# Designing a minibinder for a Listeria cyclic nucleotide-binding domain protein

The surface our binder covers is mostly helical. Aromatic and aliphatic side chains lie among histidines and basic residues, with loops and the ends of the chain around them. It belongs to a cyclic nucleotide-binding domain-containing protein from Listeria grandensis, and the binder is a 69-residue pair of helices.

Target sequence: MYSESFFPNIKEKIDAMQLLRSDPDFHESCYEKRIKKGEVLTRKIINNNLFFIEAGVMKFSYAKDQAFIFQHFLEPTEFLRLTEYEAELPMEYRYEAITDIVGWVIDFPFFERVLAKEDPHNFILMQHFLRTRKKIFPSFYSS

Starting binder: HMTPREKAIKVLKIQKKNVKEWIVELDELYQRFKPYAPDKEALKKLYEMLMKELKDELKEIKKRLKELQ

Structure prediction before any mutation:
């Protein structure tokens, strides 16, 4: 179990997004995406890119025994990514809009280039967060 | 059709691979950024703490896999 103190805080998430917005390639590498209440964010919508929540709330859940088990909310300033790791998991999962969502799809190579150059400490925090926060606990299956 | 035990083993193997890969990549990123980090001590402390947590997690995953297999 990872300590949340090693995840980026709200300021670090805002600072990351501001660095991206300030880069001259931002509008070529990122686009606004609206998701209606009740819709699910999928890999087909964002591919291997990042999604930044500017407004609205999402929930994350995964399937067990014919039901989705709620895990956590995602609120404005949150980044998320649907990686190959999550695609290989042996259960269904979903990121569902519980309100209308306004966000940005961010090209992942663009994110890496800008953030690694401008704020390496925050880049490492963000990478650690993106790789580890959404882990599904094995104890769920070991009863 | 997978049993719950088989699903747990698959999840643990996927997590093990992810943690192993991130440990390697984190070390590479630290070495790349260390020479010109604005605050070298803060970066070193972050690296050491993350690396410890990742290695502890890897040990726990290996322990859980041994118990299930």
């Amino acid at each position: 179990m990872y300590s949340e103190s090693f995840f980026p805080n709200i300021k670090e998430k805002i600072d990351a997004m501001q660095l991206l917005r300030s880069d001259p390639d931002f509008h070529e590498s990122c686009y606004e995406k609206r998701i209606k209440k009740g819709e699910v964010l999928t890999r087909k919508i964002i591919n291997n890119n990042l999604f930044f929540i500017e407004a609205g709330v999402m929930k994350f859940s995964y399937a067990k025994d014919q039901a989705f088990i709620f895990q956590h909310f995602l609120e404005p300033t949150e980044f998320l990514r649907l990686t190959e790791y999550e695609a290989e998991l042996p259960m269904e999962y979903r990121y569902e809009a519980i309100t209308d969502i306004v966000g940005w799809v961010i090209d992942f190579p663009f994110f890496e280039r800008v953030l690694a150059k401008e704020d390496p400490h925050n880049f490492i925090l963000m990478q650690h967060f993106l790789r580890t926060r959404k882990k599904i606990f094995p104890s769920f299956y070991s009863s | 059709h997978m049993t719950p035990r088989e699903k747990a083993i698959k999840v643990l193997k996927i997590q093990k691979k992810n943690v192993k890969e991130w440990i390697v990549e984190l070390d590479e990123l630290y070495q790349r950024f260390k020479p010109y980090a604005p605050d070298k001590e803060a970066l070193k402390k972050l690296y050491e703490m993350l690396m410890k947590e990742l290695k502890d997690e890897l040990k726990e995953i290996k322990k859980r896999l041994k118990e299930l297999q």

All structures here are computed, and outcomes reflect predictions about the interface rather than measured affinities.

The binder's first helix runs from target P90, past Y85 and R131, to F123. Its second helix covers target H121, I124, L125, H128 and F6. Each candidate is compared with the template, the best design so far.

## V11F + L50T

V11F + L50T is predicted to be strongly deleterious. In the template, binder V11 on the first helix rests against target P90, and L50 on the second meets target F6 and H128. The candidate cannot be placed reliably on the target. A phenyl ring may crowd the first site, or a small polar threonine may underfill the second, but the pair does not separate these explanations.

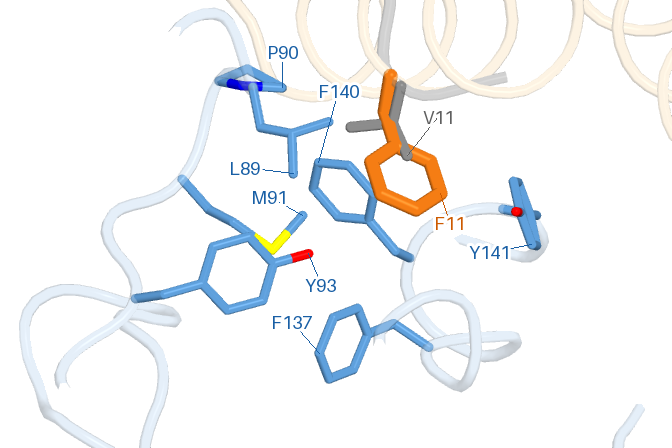
V11F near target L89, P90, F140 and Y141, with the old side chain gray, the new one orange and target residues blue. Here and below, any dashes link polar atoms that lie close in one sampled model; the text follows the consensus of the predictions, so the two can differ.

## R5W + L46I

Predicted binding is reduced by R5W + L46I. Neither arginine nor tryptophan at binder position 5 has a consistent partner. On the second helix, L46 touches target H121, I124 and L125, whereas isoleucine loses I124. Binder E57 also loses its hydrogen bond to the target M1 backbone. A poorer fit at 46 is plausible, though R5W may contribute.

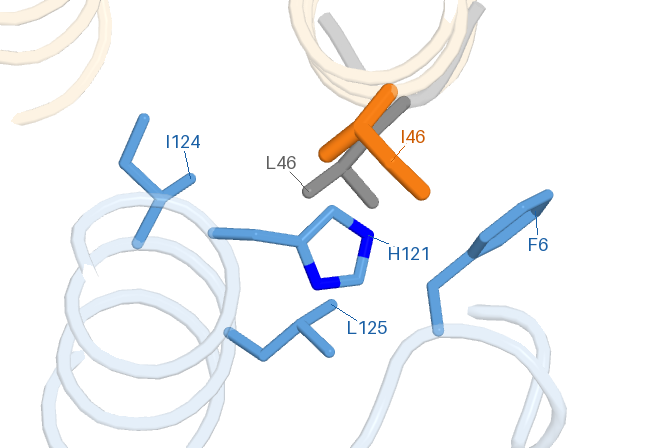
L46I with target F6, H121, I124 and L125.

## N18D

N18D leaves predicted binding essentially unchanged. Midway along the first helix, binder N18 touches target Y85 and hydrogen-bonds to the R131 backbone. Aspartate keeps Y85 and trades that bond for salt bridges with R131 and K135. The exchange appears to be even, perhaps because charged groups must shed water to pair. The template keeps N18.

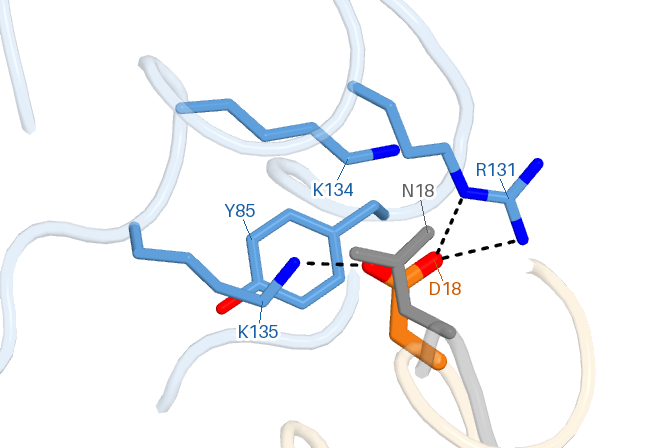
N18D among target Y85, R131, K134 and K135.

## L50I

With L50I, predicted binding is improved. Both side chains contact target F6 and H128, so the difference lies elsewhere. Binder L26, Y36 and L43 gain contacts with target I124, K117 and P120 respectively, while binder K7 loses P90 and F33 loses P120 and I124. Isoleucine branches closer to the backbone and may seat the helices a little differently. This candidate becomes the template.

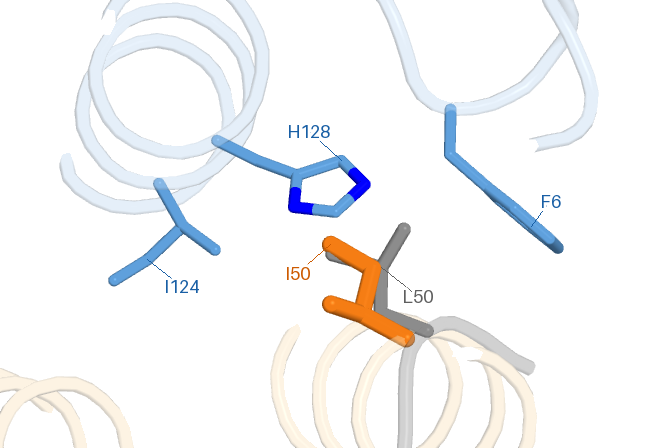
L50I beside target F6, I124 and H128.

## K10R + L29R

K10R + L29R sharply reduces predicted binding. On the template's first helix, K10 lies against target P90 and L29 against F123. The candidate has no dependable modelled position. K10R conserves charge, whereas L29R brings charge to a hydrophobic contact, making it the likelier cause, although neither is tested alone.

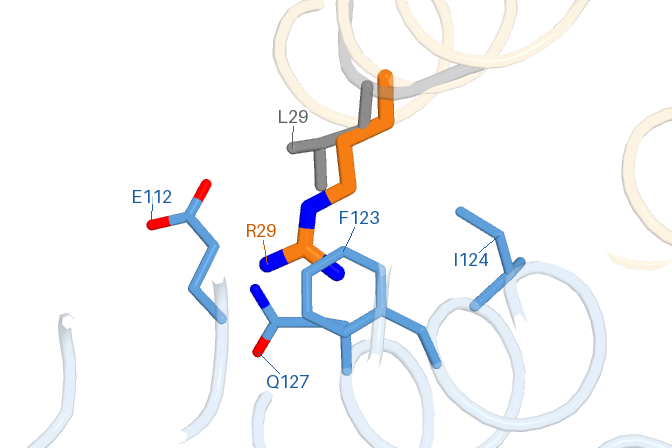
L29R near target E112, F123, I124 and Q127, with the candidate overlaid on the template's pose.

## W22Y

The prediction for W22Y is strongly deleterious. Binder W22, central in the first helix, lies against target Q127, H128 and R131 and hydrogen-bonds to H128. Tyrosine preserves that bond but loses Q127. Binder N18 and E53 also lose their hydrogen bonds to the target backbone. Even an aromatic replacement falls short, suggesting that the broad indole ring matters.

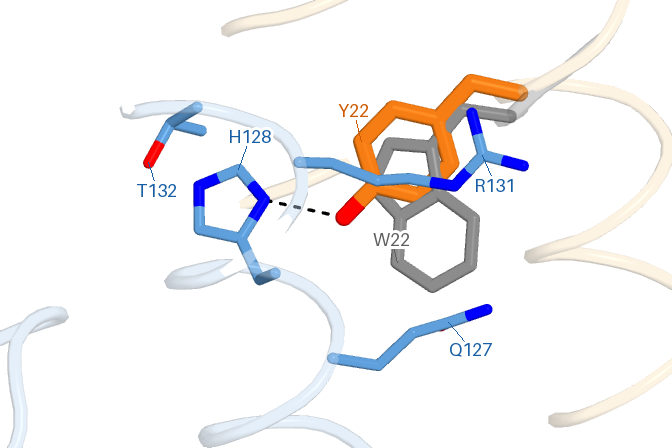
W22Y against target Q127, H128, R131 and T132.

## A37Y

A37Y is predicted to be neutral. In the loop between the binder's helices, alanine touches target P120, and tyrosine reaches H121 as well. Other contacts appear, including binder F33 with target P120, but binder N18 loses a hydrogen bond to R131 and E21 loses its salt bridge there. Gains and losses may cancel, and the template keeps alanine.

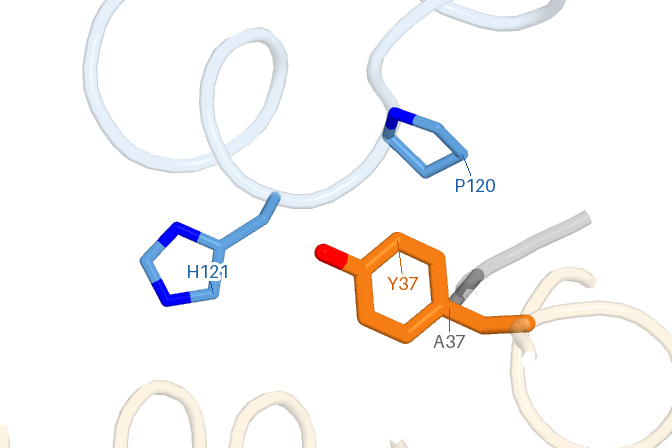
A37Y beside target P120 and H121.

## I14L + Q15E

Predicted binding improves with I14L + Q15E, both on the first helix. Leucine retains isoleucine's contacts with target Y85, E88 and L89. Binder Q15 only grazes target F137 in the template, whereas glutamate hydrogen-bonds to target Y2. Binder K7 also regains P90. The new bond, leucine's greater preference for helices, or both could account for the gain. Both mutations enter the template.

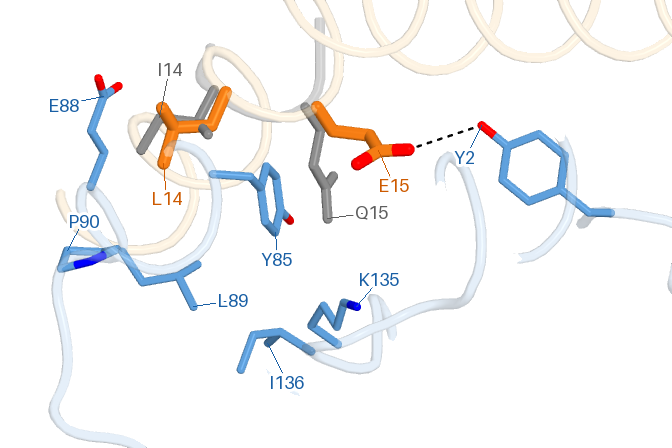
I14L + Q15E with target Y2, Y85, E88 and L89.

## N18D + M49I

N18D + M49I is predicted to be deleterious. Binder N18 now hydrogen-bonds to target R131 in several ways, which aspartate replaces with a salt bridge and a Y85 contact. On the second helix, isoleucine at 49 keeps methionine's contact with target F6, but neighbouring I50 loses it. The earlier neutral N18D casts suspicion on M49I, yet the template has since changed, so the cause stays open.

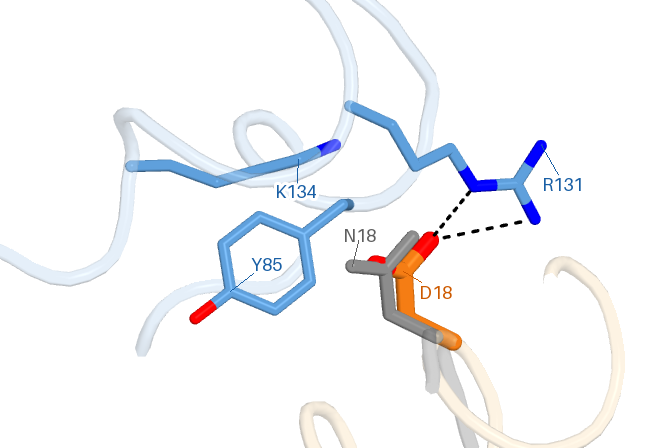
N18D with target Y85, R131 and K134.

## K7Y + L46S

Predicted binding is greatly reduced by K7Y + L46S. Near the binder's N terminus, tyrosine keeps lysine's contact with target P90 and adds F140. Serine at 46 gives up leucine's packing against target H121, I124 and L125 for a hydrogen bond to H121. Salt bridges to target E88 and E112 appear elsewhere, but evidently do not compensate. Lost hydrophobic coverage is a reasonable explanation, though K7Y may share the cost.

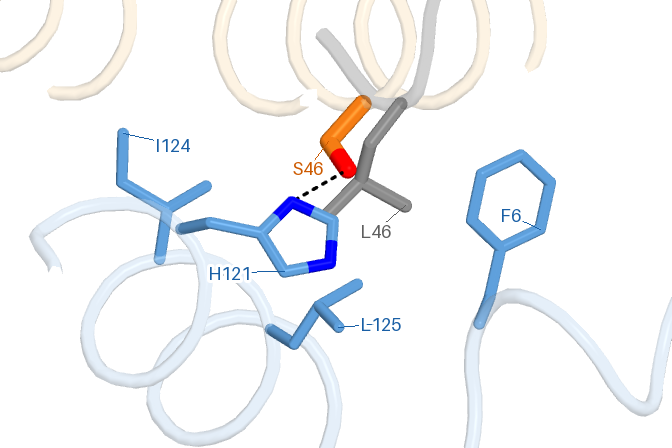
L46S facing target F6, H121, I124 and L125.

## L46P

On its own, L46P is predicted to be severely deleterious. The leucine that covers target H121, I124 and L125 is gone, and no reliable binding arrangement emerges. Proline lacks the backbone NH that a helix uses for hydrogen bonding, so it probably distorts the second helix as well as removing hydrophobic bulk.

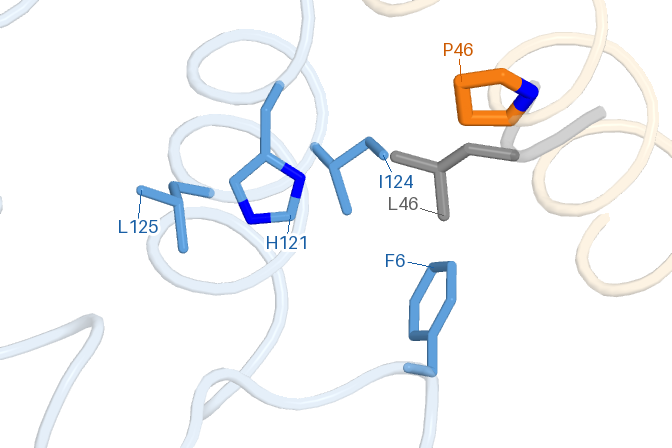
L46P near target F6, H121, I124 and L125.

## L54Q

L54Q is predicted to be beneficial. On the second helix, leucine touches target Y2 and H128, while glutamine keeps only H128. Elsewhere, binder K10 gains a hydrogen bond to the target E88 backbone, E15 settles against Y85 and F33 regains P120, while binder Y36 and L43 lose contacts. The local contacts do not explain the gain, though a polar amide may suit a partly exposed site. Q54 is carried forward.

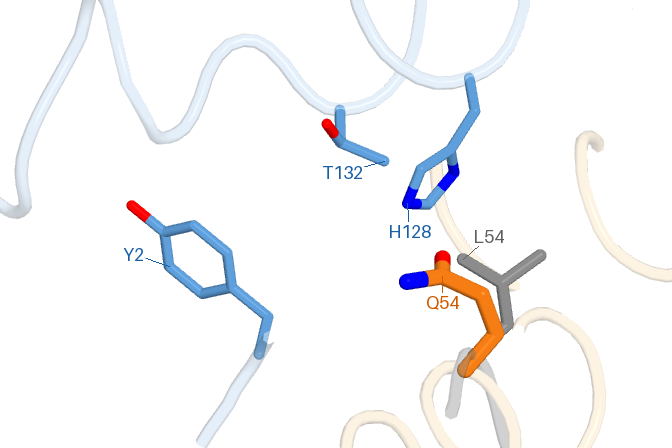
L54Q beside target Y2, H128 and T132.

## L43P

L43P brings a large drop in predicted binding. Binder L43, early in the second helix, only brushes target P120, H121 and I124. Proline does contact H121, but binder F33 loses target A116, and contacts at K10 and E15 disappear. Since leucine contributes little directly, a disturbed helix or poorer packing within the binder seems likely.

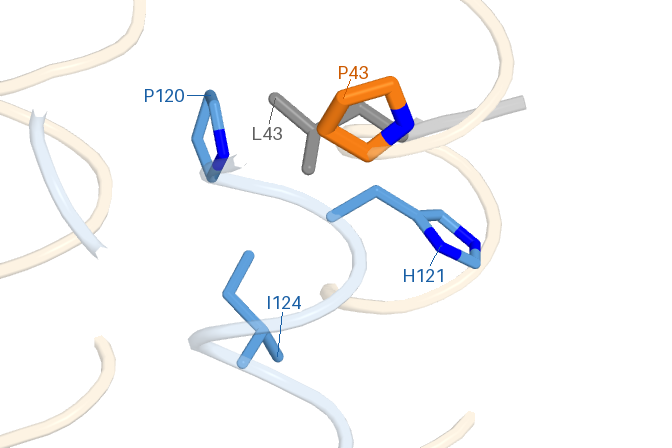
L43P near target P120, H121 and I124.

## E21V

For E21V, predicted binding is reduced. Binder E21 on the first helix forms a salt bridge with target R131, which valine scarcely reaches. Binder F33 also loses target I124, and Y36 loses a hydrogen bond to the A116 backbone. Valine changes several properties at once: it is uncharged, nonpolar and less favorable in a helix, so the lost bridge need not be the cause.

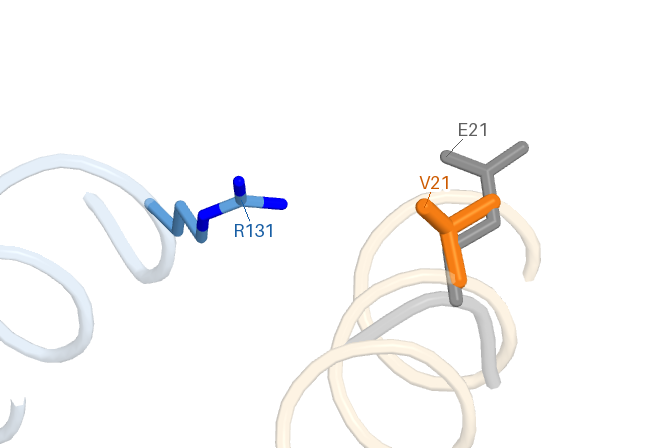
E21V beside target R131.

## W22D

W22D is predicted to be highly deleterious. Aspartate still hydrogen-bonds to target H128 and adds a salt bridge with R131, but loses tryptophan's packing against Q127 and H128. As with tyrosine, keeping the hydrogen bond is not enough. Both candidates suggest that this site depends on the size and shape of the indole.

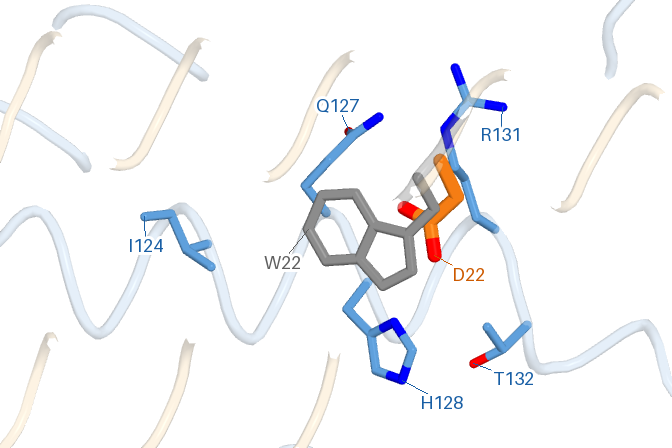
W22D among target I124, Q127, H128, R131 and T132.

## N18L + L46V

The combination N18L + L46V reduces predicted binding. Leucine at binder position 18 touches target Y85, but its side chain cannot supply asparagine's hydrogen bond to the R131 backbone. Valine at 46 still meets target H121, I124 and L125, though with less bulk. Binder E15 shifts from target Y85 to Y141. Either the missing bond or a looser hydrophobic fit could be responsible.

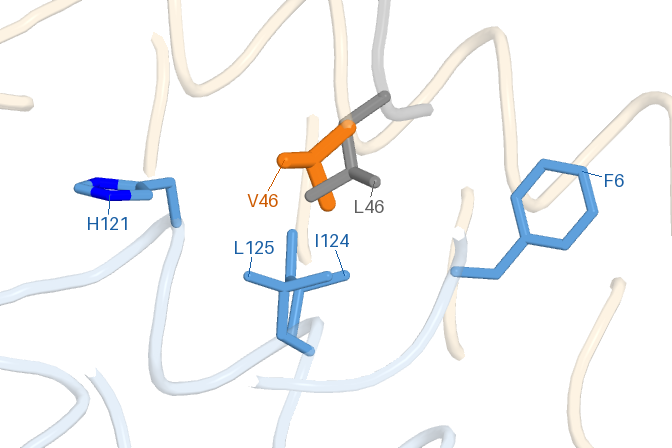
L46V against target F6, H121, I124 and L125.

## K7T + R32Y

A deleterious effect is predicted for K7T + R32Y. At binder position 7, threonine touches target F140 in place of lysine's P90. Late in the first helix, R32 has only a marginal contact with target A116, and tyrosine finds no lasting partner. Binder E57 also loses its salt bridge with target K134. These peripheral changes do not single out a cause.

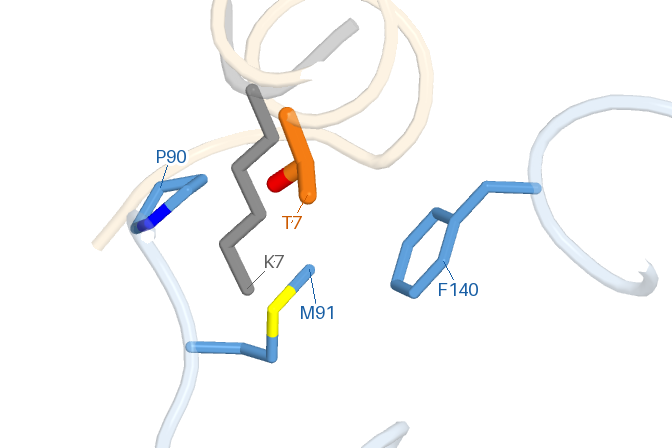
K7T near target P90, M91 and F140.

## E21Q

With E21Q, predicted binding is about the same, and the template keeps glutamate. Glutamine loses the salt bridge with target R131 and forms no regular contact, so that bridge appears dispensable. Valine's penalty may instead reflect its nonpolar, branched shape. The hydrogen bond from binder K10 to target E88 also vanishes here, which cautions against blaming its loss in other candidates.

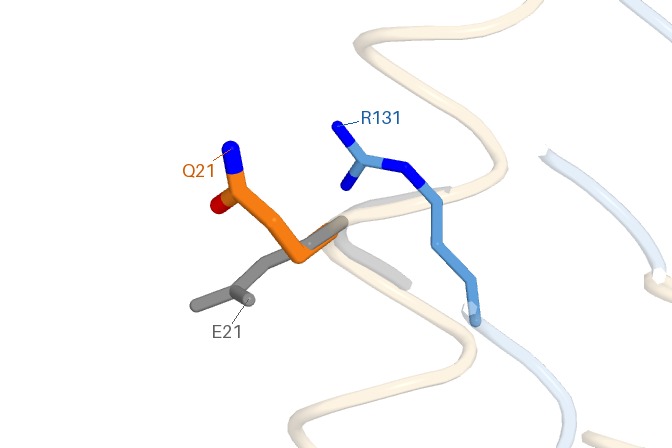
E21Q beside target R131.

## The final design

The best design carries I14L + Q15E + L50I + L54Q. Its predicted binding is greatly improved over the start, and its interface is modelled with confidence.

Final binder: HMTPREKAIKVLKLEKKNVKEWIVELDELYQRFKPYAPDKEALKKLYEMIMKEQKDELKEIKKRLKELQ

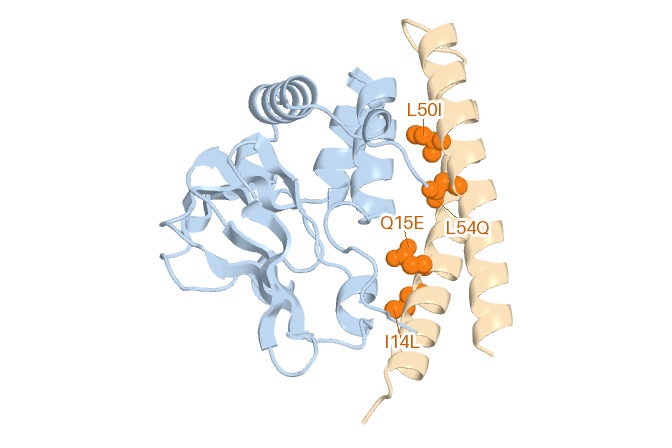
The final complex, with the target pale blue, the binder pale orange and side chains that differ from the start as orange spheres.

## What this target wants

The predictions favor a large tryptophan at binder position 22, spread across target Q127, H128 and R131. Beside it they favor hydrophobic coverage, with isoleucine at 50 against target F6 and H128 and leucine at 46 against H121, I124 and L125. Binder L29 and F33 extend that coverage over target F123, and V11 rests on P90, although none of these three is tested alone.

Around this core, the predictions favor L14 and E15 together near target Y85, and glutamine over leucine at 54. Polar side chains suit the region facing target R131: glutamate or glutamine at 21, and asparagine at 18, where aspartate is neutral only on the starting template.

They disfavor proline at 43 or 46, smaller side chains at 22, valine at 21 and, less certainly, polar replacements at 29, 46 and 50. Added salt bridges bring no predicted gain in these candidates, while the mutations that are kept preserve the hydrophobic core and modestly adjust its shape and borders.